Student: What surface does this nanobody cover on its target, ATP synthase subunit delta from Myxococcota?

Tutor: A mostly helical face and the strands beside it, where charged side chains lie among hydrophobic patches. All the structures and binding outcomes here come from computed models of the complex, not from measurements.

Student: The target sequence is: MINGSLAKRYARALMSLAPNAATRDRYLATLGDFTTACKTHDDADPSGESDLINVLDAGHHTLANRRAILHAVLRKVGADPNMVKFFDLVLERGRISGTEQIFLHYRDLADEAAGRIRATVKTASALDPSSTTRIKGALEQATGKTVLLETKVDPELIGGLVAHVGSYTLDRSVRTSLDKLRSSLRS

The starting binder is: EVQLVESGGGLVQPGGSLRLSCAASGFDIGFGWMSWVRQAPGKGLEWIGRIKNDDEIIYNPSLESLVTISRDNSKNTLYLQMNSLRAEDTATYYCARTASYYTGDDPFIYYWGQGTTVTVSS

This is the structural model for those sequences.
Amino acid sequence: MINGSLAKRYARALMSLAPNAATRDRYLATLGDFTTACKTHDDADPSGESDLINVLDAGHHTLANRRAILHAVLRKVGADPNMVKFFDLVLERGRISGTEQIFLHYRDLADEAAGRIRATVKTASALDPSSTTRIKGALEQATGKTVLLETKVDPELIGGLVAHVGSYTLDRSVRTSLDKLRSSLRS
Amino acid sequence: EVQLVESGGGLVQPGGSLRLSCAASGFDIGFGWMSWVRQAPGKGLEWIGRIKNDDEIIYNPSLESLVTISRDNSKNTLYLQMNSLRAEDTATYYCARTASYYTGDDPFIYYWGQGTTVTVSS
Repeated sequence: MINGSLAKRYARALMSLAPNAATRDRYLATLGDFTTACKTHDDADPSGESDLINVLDAGHHTLANRRAILHAVLRKVGADPNMVKFFDLVLERGRISGTEQIFLHYRDLADEAAGRIRATVKTASALDPSSTTRIKGALEQATGKTVLLETKVDPELIGGLVAHVGSYTLDRSVRTSLDKLRSSLRS
Repeated sequence: EVQLVESGGGLVQPGGSLRLSCAASGFDIGFGWMSWVRQAPGKGLEWIGRIKNDDEIIYNPSLESLVTISRDNSKNTLYLQMNSLRAEDTATYYCARTASYYTGDDPFIYYWGQGTTVTVSS
């Protein structure tokens, strides 16, 4: 695991390689797909030694062997040449185990650049699609951003909904819009 | 280079069935999330469903009874089976590669196919 400021520096470097918004988002998706592949666990091997991230980080494999495995995975996820060069650097510097942290920081940068914000809404019971659409629309109007909405059920809620918008904060304009939405959903 | 090519569209009677195919190249469809989306004439994009790299499928609840998503990793091909088609199912249908990091109702899509048109009319 690498510290957060180092992971952020790698994420910023990858962001600087993207010449446009479409490529920026392709890099985000490639990082996400690679991270998912690295975290895939074979239940037949409970030790996790065969997990991709542990193989790539294992000191008993040569750098050449680890690079060959890395390139095979990158080909399967469809990584472009700049992404391959980026991952080569990460592997050569011994930081491949930090790929998920690099991804999370890069995702924050890409979402900010694109005017996207992530929201999680918890309710006591499952929302129907029309309620989900209304919540997304209310959050988009309140934030002025594209909202990537995830809904979850938490039966321990006494009523209404709990929303987390962005990484840190729910500002007053978003809270007011959300309170109005909560009132409309109680019926 | 990543390419997605849909096929199997055409004219079909109401109540009919149709199977769409999406041939992928430049990546292995087993290593990512794949989606079907559609766009009716003059309408916005409507997400149909998503298959993950572990074969878990999540559908748009409004379409779940009408559609089945599958894939054949040996052919690098994604499929959409549609049954009991209605006039409102007339649309251009796209396969898409979607980001595995997105867990919301509108998955982020970063590669698109060219689309195949389905027309449902009597």

Numbering runs sequentially along each chain, with no antibody scheme. In the binder's CDR3, Asp105 makes a backbone-to-backbone hydrogen bond with target Leu149, and Asp106 forms a salt bridge with target Lys136. Does D105P/D106E leave predicted affinity intact?

Tutor: Predicted affinity actually increases, so this becomes the baseline, the best design so far. Pro105 rests against target Thr132, while Glu106 has no stable partner. Binder Tyr102 gains packing against target Leu149 and Glu150, plus a hydrogen bond to the Leu149 backbone. Proline may stiffen the loop in a useful shape, but neither replacement can be credited alone.

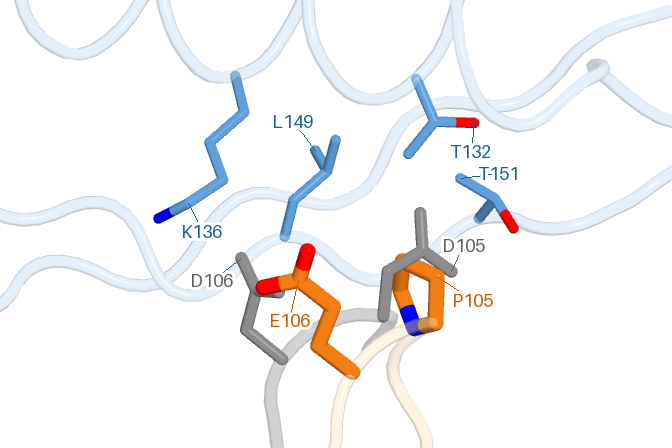
D105P/D106E, with old side chains in gray, new ones in orange, and target Thr132, Lys136, Leu149 and Thr151 in blue. In every panel, a dashed line is a polar contact in that particular model; some don't hold up in repeat predictions, and the text doesn't count them.

Student: Binder Tyr111 lies against Arg26 on a target helix. Is Y111D likely to make the binder stickier?

Tutor: No, predicted binding is about the same, and the baseline keeps tyrosine. Asp111 forms a salt bridge with that arginine, which may roughly offset the lost packing.

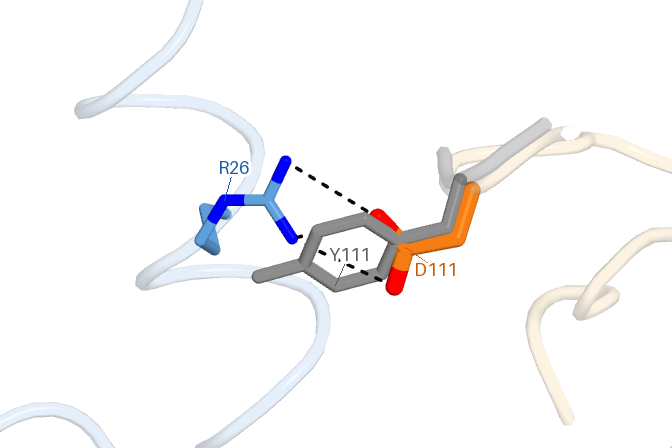
Y111D beside target Arg26.

Student: Binder Phe108 contacts the target's strand residues Arg116 and Leu148. Would F108N be expected to bind less well than the baseline?

Tutor: Yes, weaker binding is predicted. Asn108 finds no lasting contact, and binder Tyr102 loses its hold on target Leu149 and Glu150. A small polar amide probably cannot cover this patch or support the loop as a ring does.

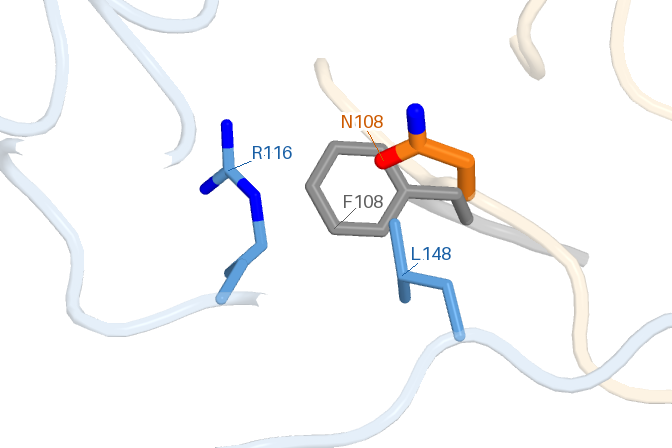
F108N with target Arg116 and Leu148.

Student: Binder Gly104 just brushes target Leu149 and Glu150. Is modelled binding enhanced by G104A?

Tutor: No, it is predicted to diminish. Ala104 only grazes Leu149, and binder Tyr102 again loses its contacts with both target residues. Glycine allows backbone angles that other residues resist, and the loop may need that freedom to position the tyrosine.

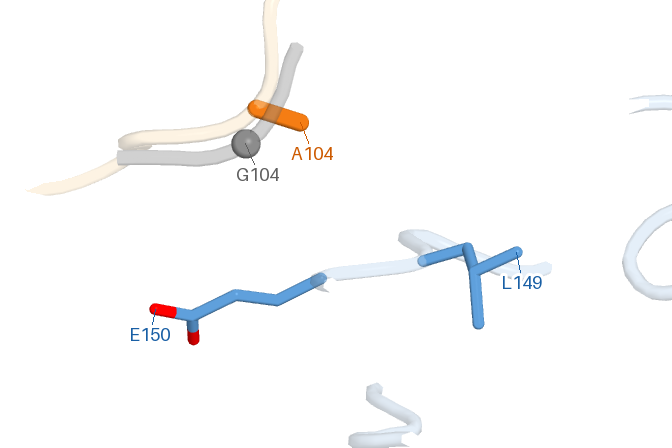
G104A near target Leu149 and Glu150.

Student: Binder Gly26, in CDR1, lightly touches target Arg75 and Gly78, while binder Tyr101 nestles against the target's helical Leu28, Phe103 and Arg107. Briefly: G26Q/Y101G and binding?

Tutor: The pair severely impairs predicted binding, and the model gives no reliable placement for the binder. Removing a large ring from that patch is a plausible cause, though the glutamine could also contribute.

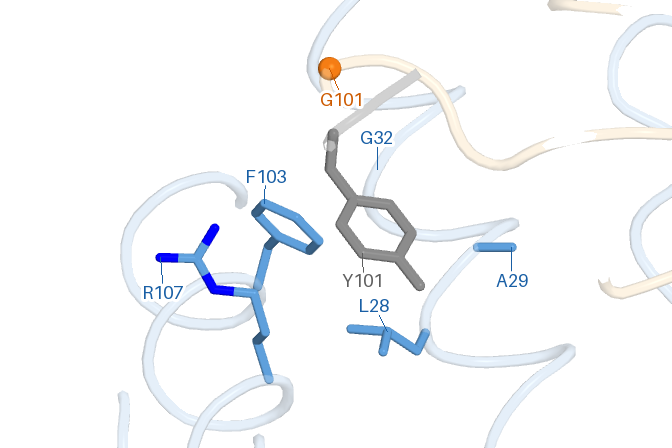
Y101G with target Leu28, Ala29, Gly32, Phe103 and Arg107.

Student: Back to binder Phe108, against target Arg116 and Leu148. Is F108H favorable or unfavorable for binding?

Tutor: Neither; it looks neutral in the prediction, and phenylalanine stays. His108 only skims target Asp25 and Arg116, and binder Ser100 loses its hydrogen bond to target Thr36. Unlike asparagine, however, histidine preserves the contacts of binder Tyr102, suggesting that a ring here helps hold the loop in shape.

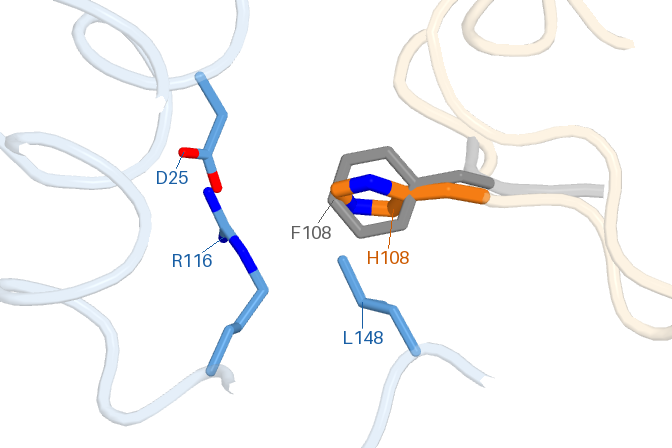
F108H with target Asp25, Arg116 and Leu148.

Student: Binder Arg97, at the base of CDR3, forms a salt bridge with target Asp33 and a hydrogen bond to the backbone of target Val77. Does R97H leave computed affinity intact?

Tutor: No, predicted affinity drops. His97 hydrogen-bonds to Asp33, but the salt bridge and the Val77 bond are gone. Histidine is shorter and mostly uncharged, so it probably cannot link those two sites.

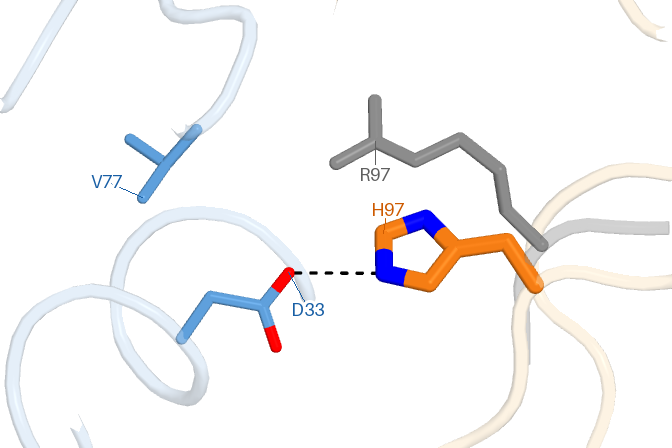
R97H with target Asp33 and Val77.

Student: In CDR1, binder Phe31 sits against target Ala37, Lys76 and Val77. Is F31Y likely to make the binder stickier?

Tutor: No, binding is expected to be much the same, so the baseline stands. Of those partners, Tyr31 keeps only Lys76. Elsewhere, binder Tyr101 gains contact with target Arg118, while binder Phe108 leaves target Leu148. The gains and losses may cancel.

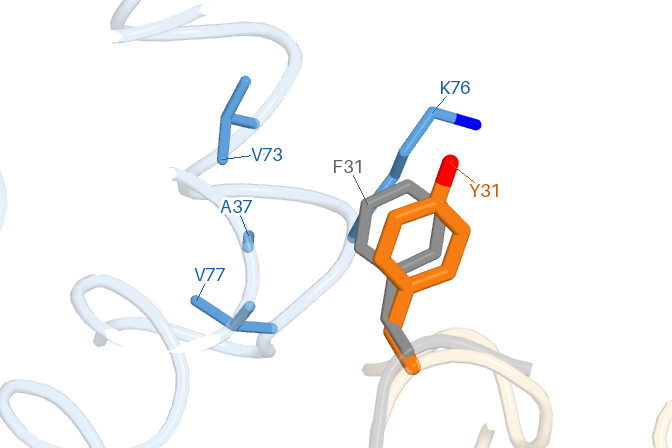
F31Y with target Ala37, Val73, Lys76 and Val77.

Student: The baseline still has Arg97 linking target Asp33 and Val77. Would R97V be expected to bind less well?

Tutor: Yes, far weaker binding is predicted. Val97 makes no persistent contact with the target. Arginine reaches both partners, histidine one and valine neither, an order that suggests length and positive charge matter here.

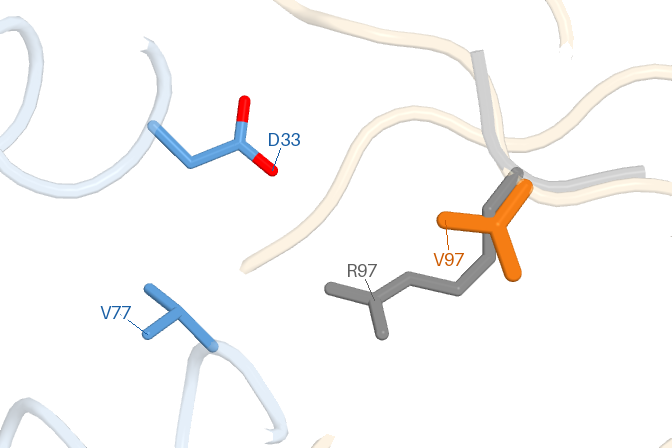
R97V with target Asp33 and Val77.

Student: Binder Phe31 still lies on target Ala37, Lys76 and Val77. Is modelled binding enhanced by F31E?

Tutor: No, predicted binding is greatly diminished, with no trustworthy arrangement of the complex. Despite the nearby lysine, a carboxylate probably suits this largely nonpolar patch poorly, whereas either aromatic ring is accepted.

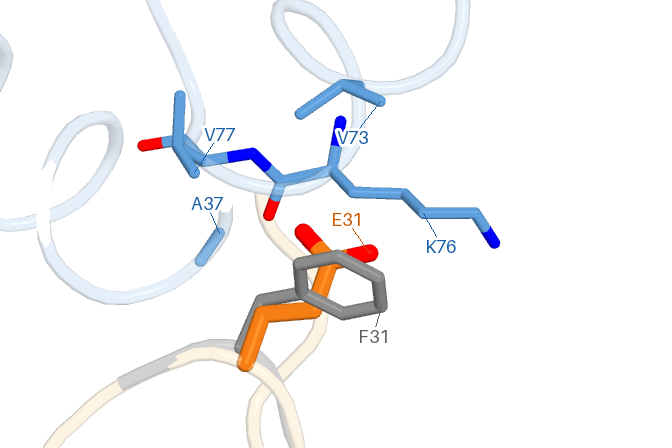
F31E laid onto the baseline's pose, with target Ala37, Val73, Lys76 and Val77.

Student: Next door, binder Gly32 has no regular contact with the target. Briefly: G32V and binding?

Tutor: It improves predicted binding and joins the baseline. Val32 presses against target Asp33, and binder Phe27 takes over from Phe31 in touching target Val77, although binder Phe108 loses target Leu148. Valine probably fills space that glycine leaves empty.

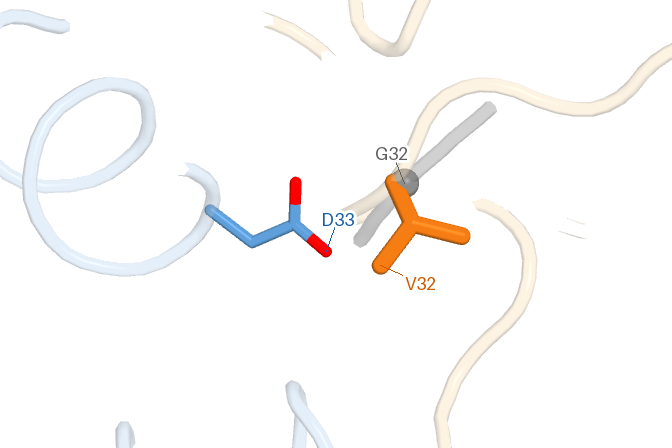
G32V beside target Asp33.

Student: In this baseline, Val32 touches target Asp33, and Glu106 rests against target Lys136. Is V32K/E106W favorable or unfavorable?

Tutor: Strongly unfavorable in the prediction. The binder has no dependable placement, so no contacts explain the result. Lysine may be too long for the space, or tryptophan may disturb CDR3; their effects cannot be separated.

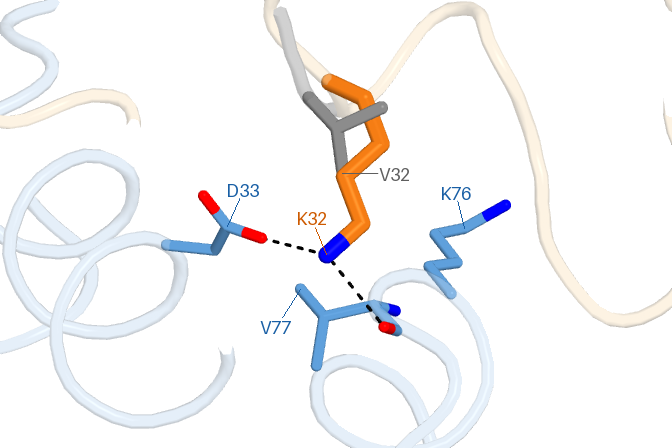
V32K with target Asp33, Lys76 and Val77.

Student: Binder Tyr102 lies along target Leu148 and Leu149 and hydrogen-bonds to the latter's backbone. Does Y102I leave predicted affinity intact?

Tutor: No, computed affinity drops. Ile102 makes only glancing contact with target Arg118 and Leu148, and binder Pro105 loses target Thr132. Hydrophobicity alone seems insufficient on this strand, where tyrosine supplies both broad packing and a hydrogen bond.

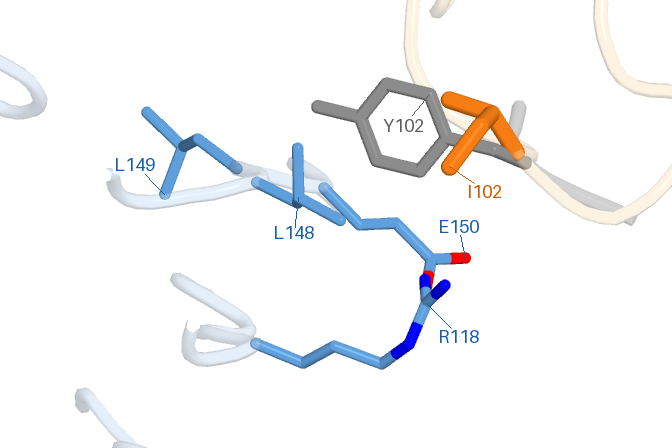
Y102I with target Arg118, Leu148, Leu149 and Glu150.

Student: Binder Tyr110 sits on Ala29 in a target helix. Is Y110F likely to make the binder stickier?

Tutor: Yes, it is predicted to be stickier, and it becomes the baseline. Phe110 covers target Leu28 as well as Ala29, and binder Phe108 regains target Leu148. Without the hydroxyl, the ring may settle more comfortably onto this nonpolar spot.

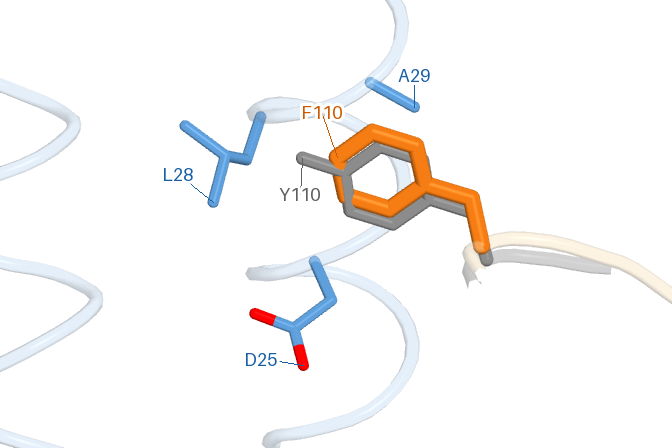
Y110F with target Asp25, Leu28 and Ala29.

Student: Binder Tyr102 now spans target Leu148, Leu149 and Glu150, keeping its hydrogen bond, while binder Phe110 covers target Leu28 and Ala29. Would Y102M/F110I be expected to bind less well?

Tutor: Yes, much weaker binding is predicted. Met102 retains only Leu148, and Ile110 touches target Arg26 and Ala29 but misses Leu28. Binder Ser100 and Pro105 also lose packing against target Thr36 and Thr132, respectively. Giving up both rings probably loosens CDR3, though each replacement's share is unknown.

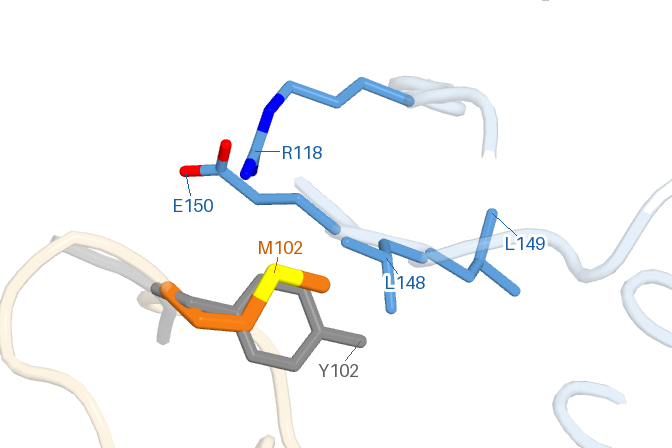
Y102M with target Arg118, Leu148, Leu149 and Glu150.

Student: With binder Phe110 on target Leu28 and Ala29, is predicted binding enhanced by F110V alone?

Tutor: No, modelled binding is diminished. Val110 contacts target Arg26 and Ala29 but not Leu28. Binder Tyr101, Tyr102 and Phe108 also lose target Arg107, Glu150 and Leu148, respectively. A short branched side chain seems unable to match the ring's reach or its support of the loop.

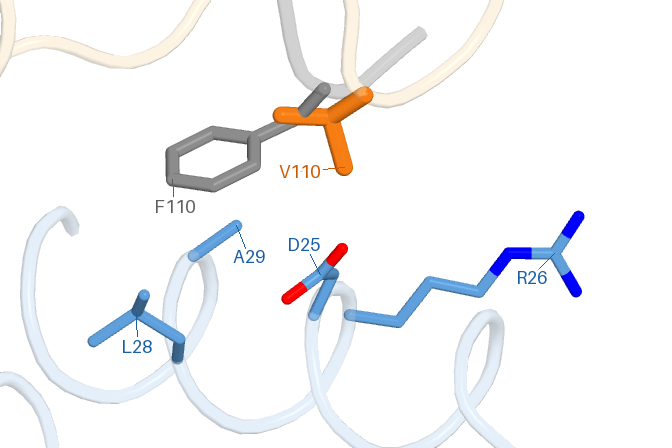
F110V with target Asp25, Arg26, Leu28 and Ala29.

Student: Which design is best overall?

Tutor: The one carrying G32V/D105P/D106E/Y110F. It is predicted to bind far better than the start, and its interface is modelled with confidence.

Its sequence is: EVQLVESGGGLVQPGGSLRLSCAASGFDIGFVWMSWVRQAPGKGLEWIGRIKNDDEIIYNPSLESLVTISRDNSKNTLYLQMNSLRAEDTATYYCARTASYYTGPEPFIFYWGQGTTVTVSS

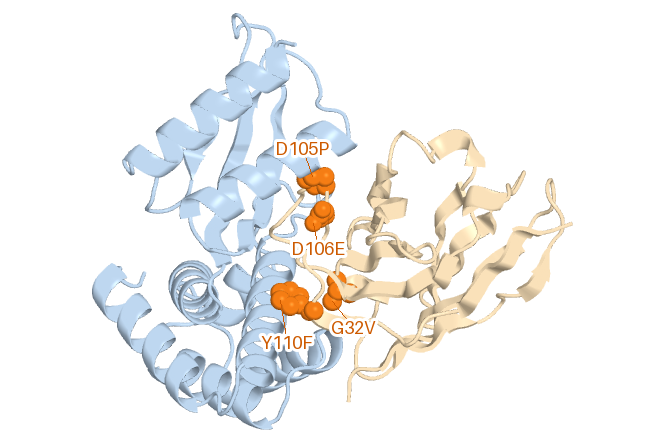
The whole final complex, with the target in pale blue, the binder in pale orange and side chains that differ from the start as orange spheres.

Student: So what does this target want from a binder?

Tutor: On the helices, the predictions favor binder Arg97 linking target Asp33 and Val77, an aromatic ring at binder position 31, valine over glycine at 32, and phenylalanine at 110. The best design also keeps Tyr101 against target Leu28, Phe103 and Arg107, Asp28 paired with target Lys76, and Ser100 bonded to target Asp33 and Thr36, though no design isolates their contributions.

Toward the strands, they favor binder Tyr102, Gly104, a ring at 108, and Pro105 together with Glu106. Binder position 111 accepts either tyrosine or aspartate.

They argue against shortening binder Arg97, putting glutamate at 31, enlarging Gly104, or exchanging the rings at 102, 108 and 110 for smaller nonaromatic side chains.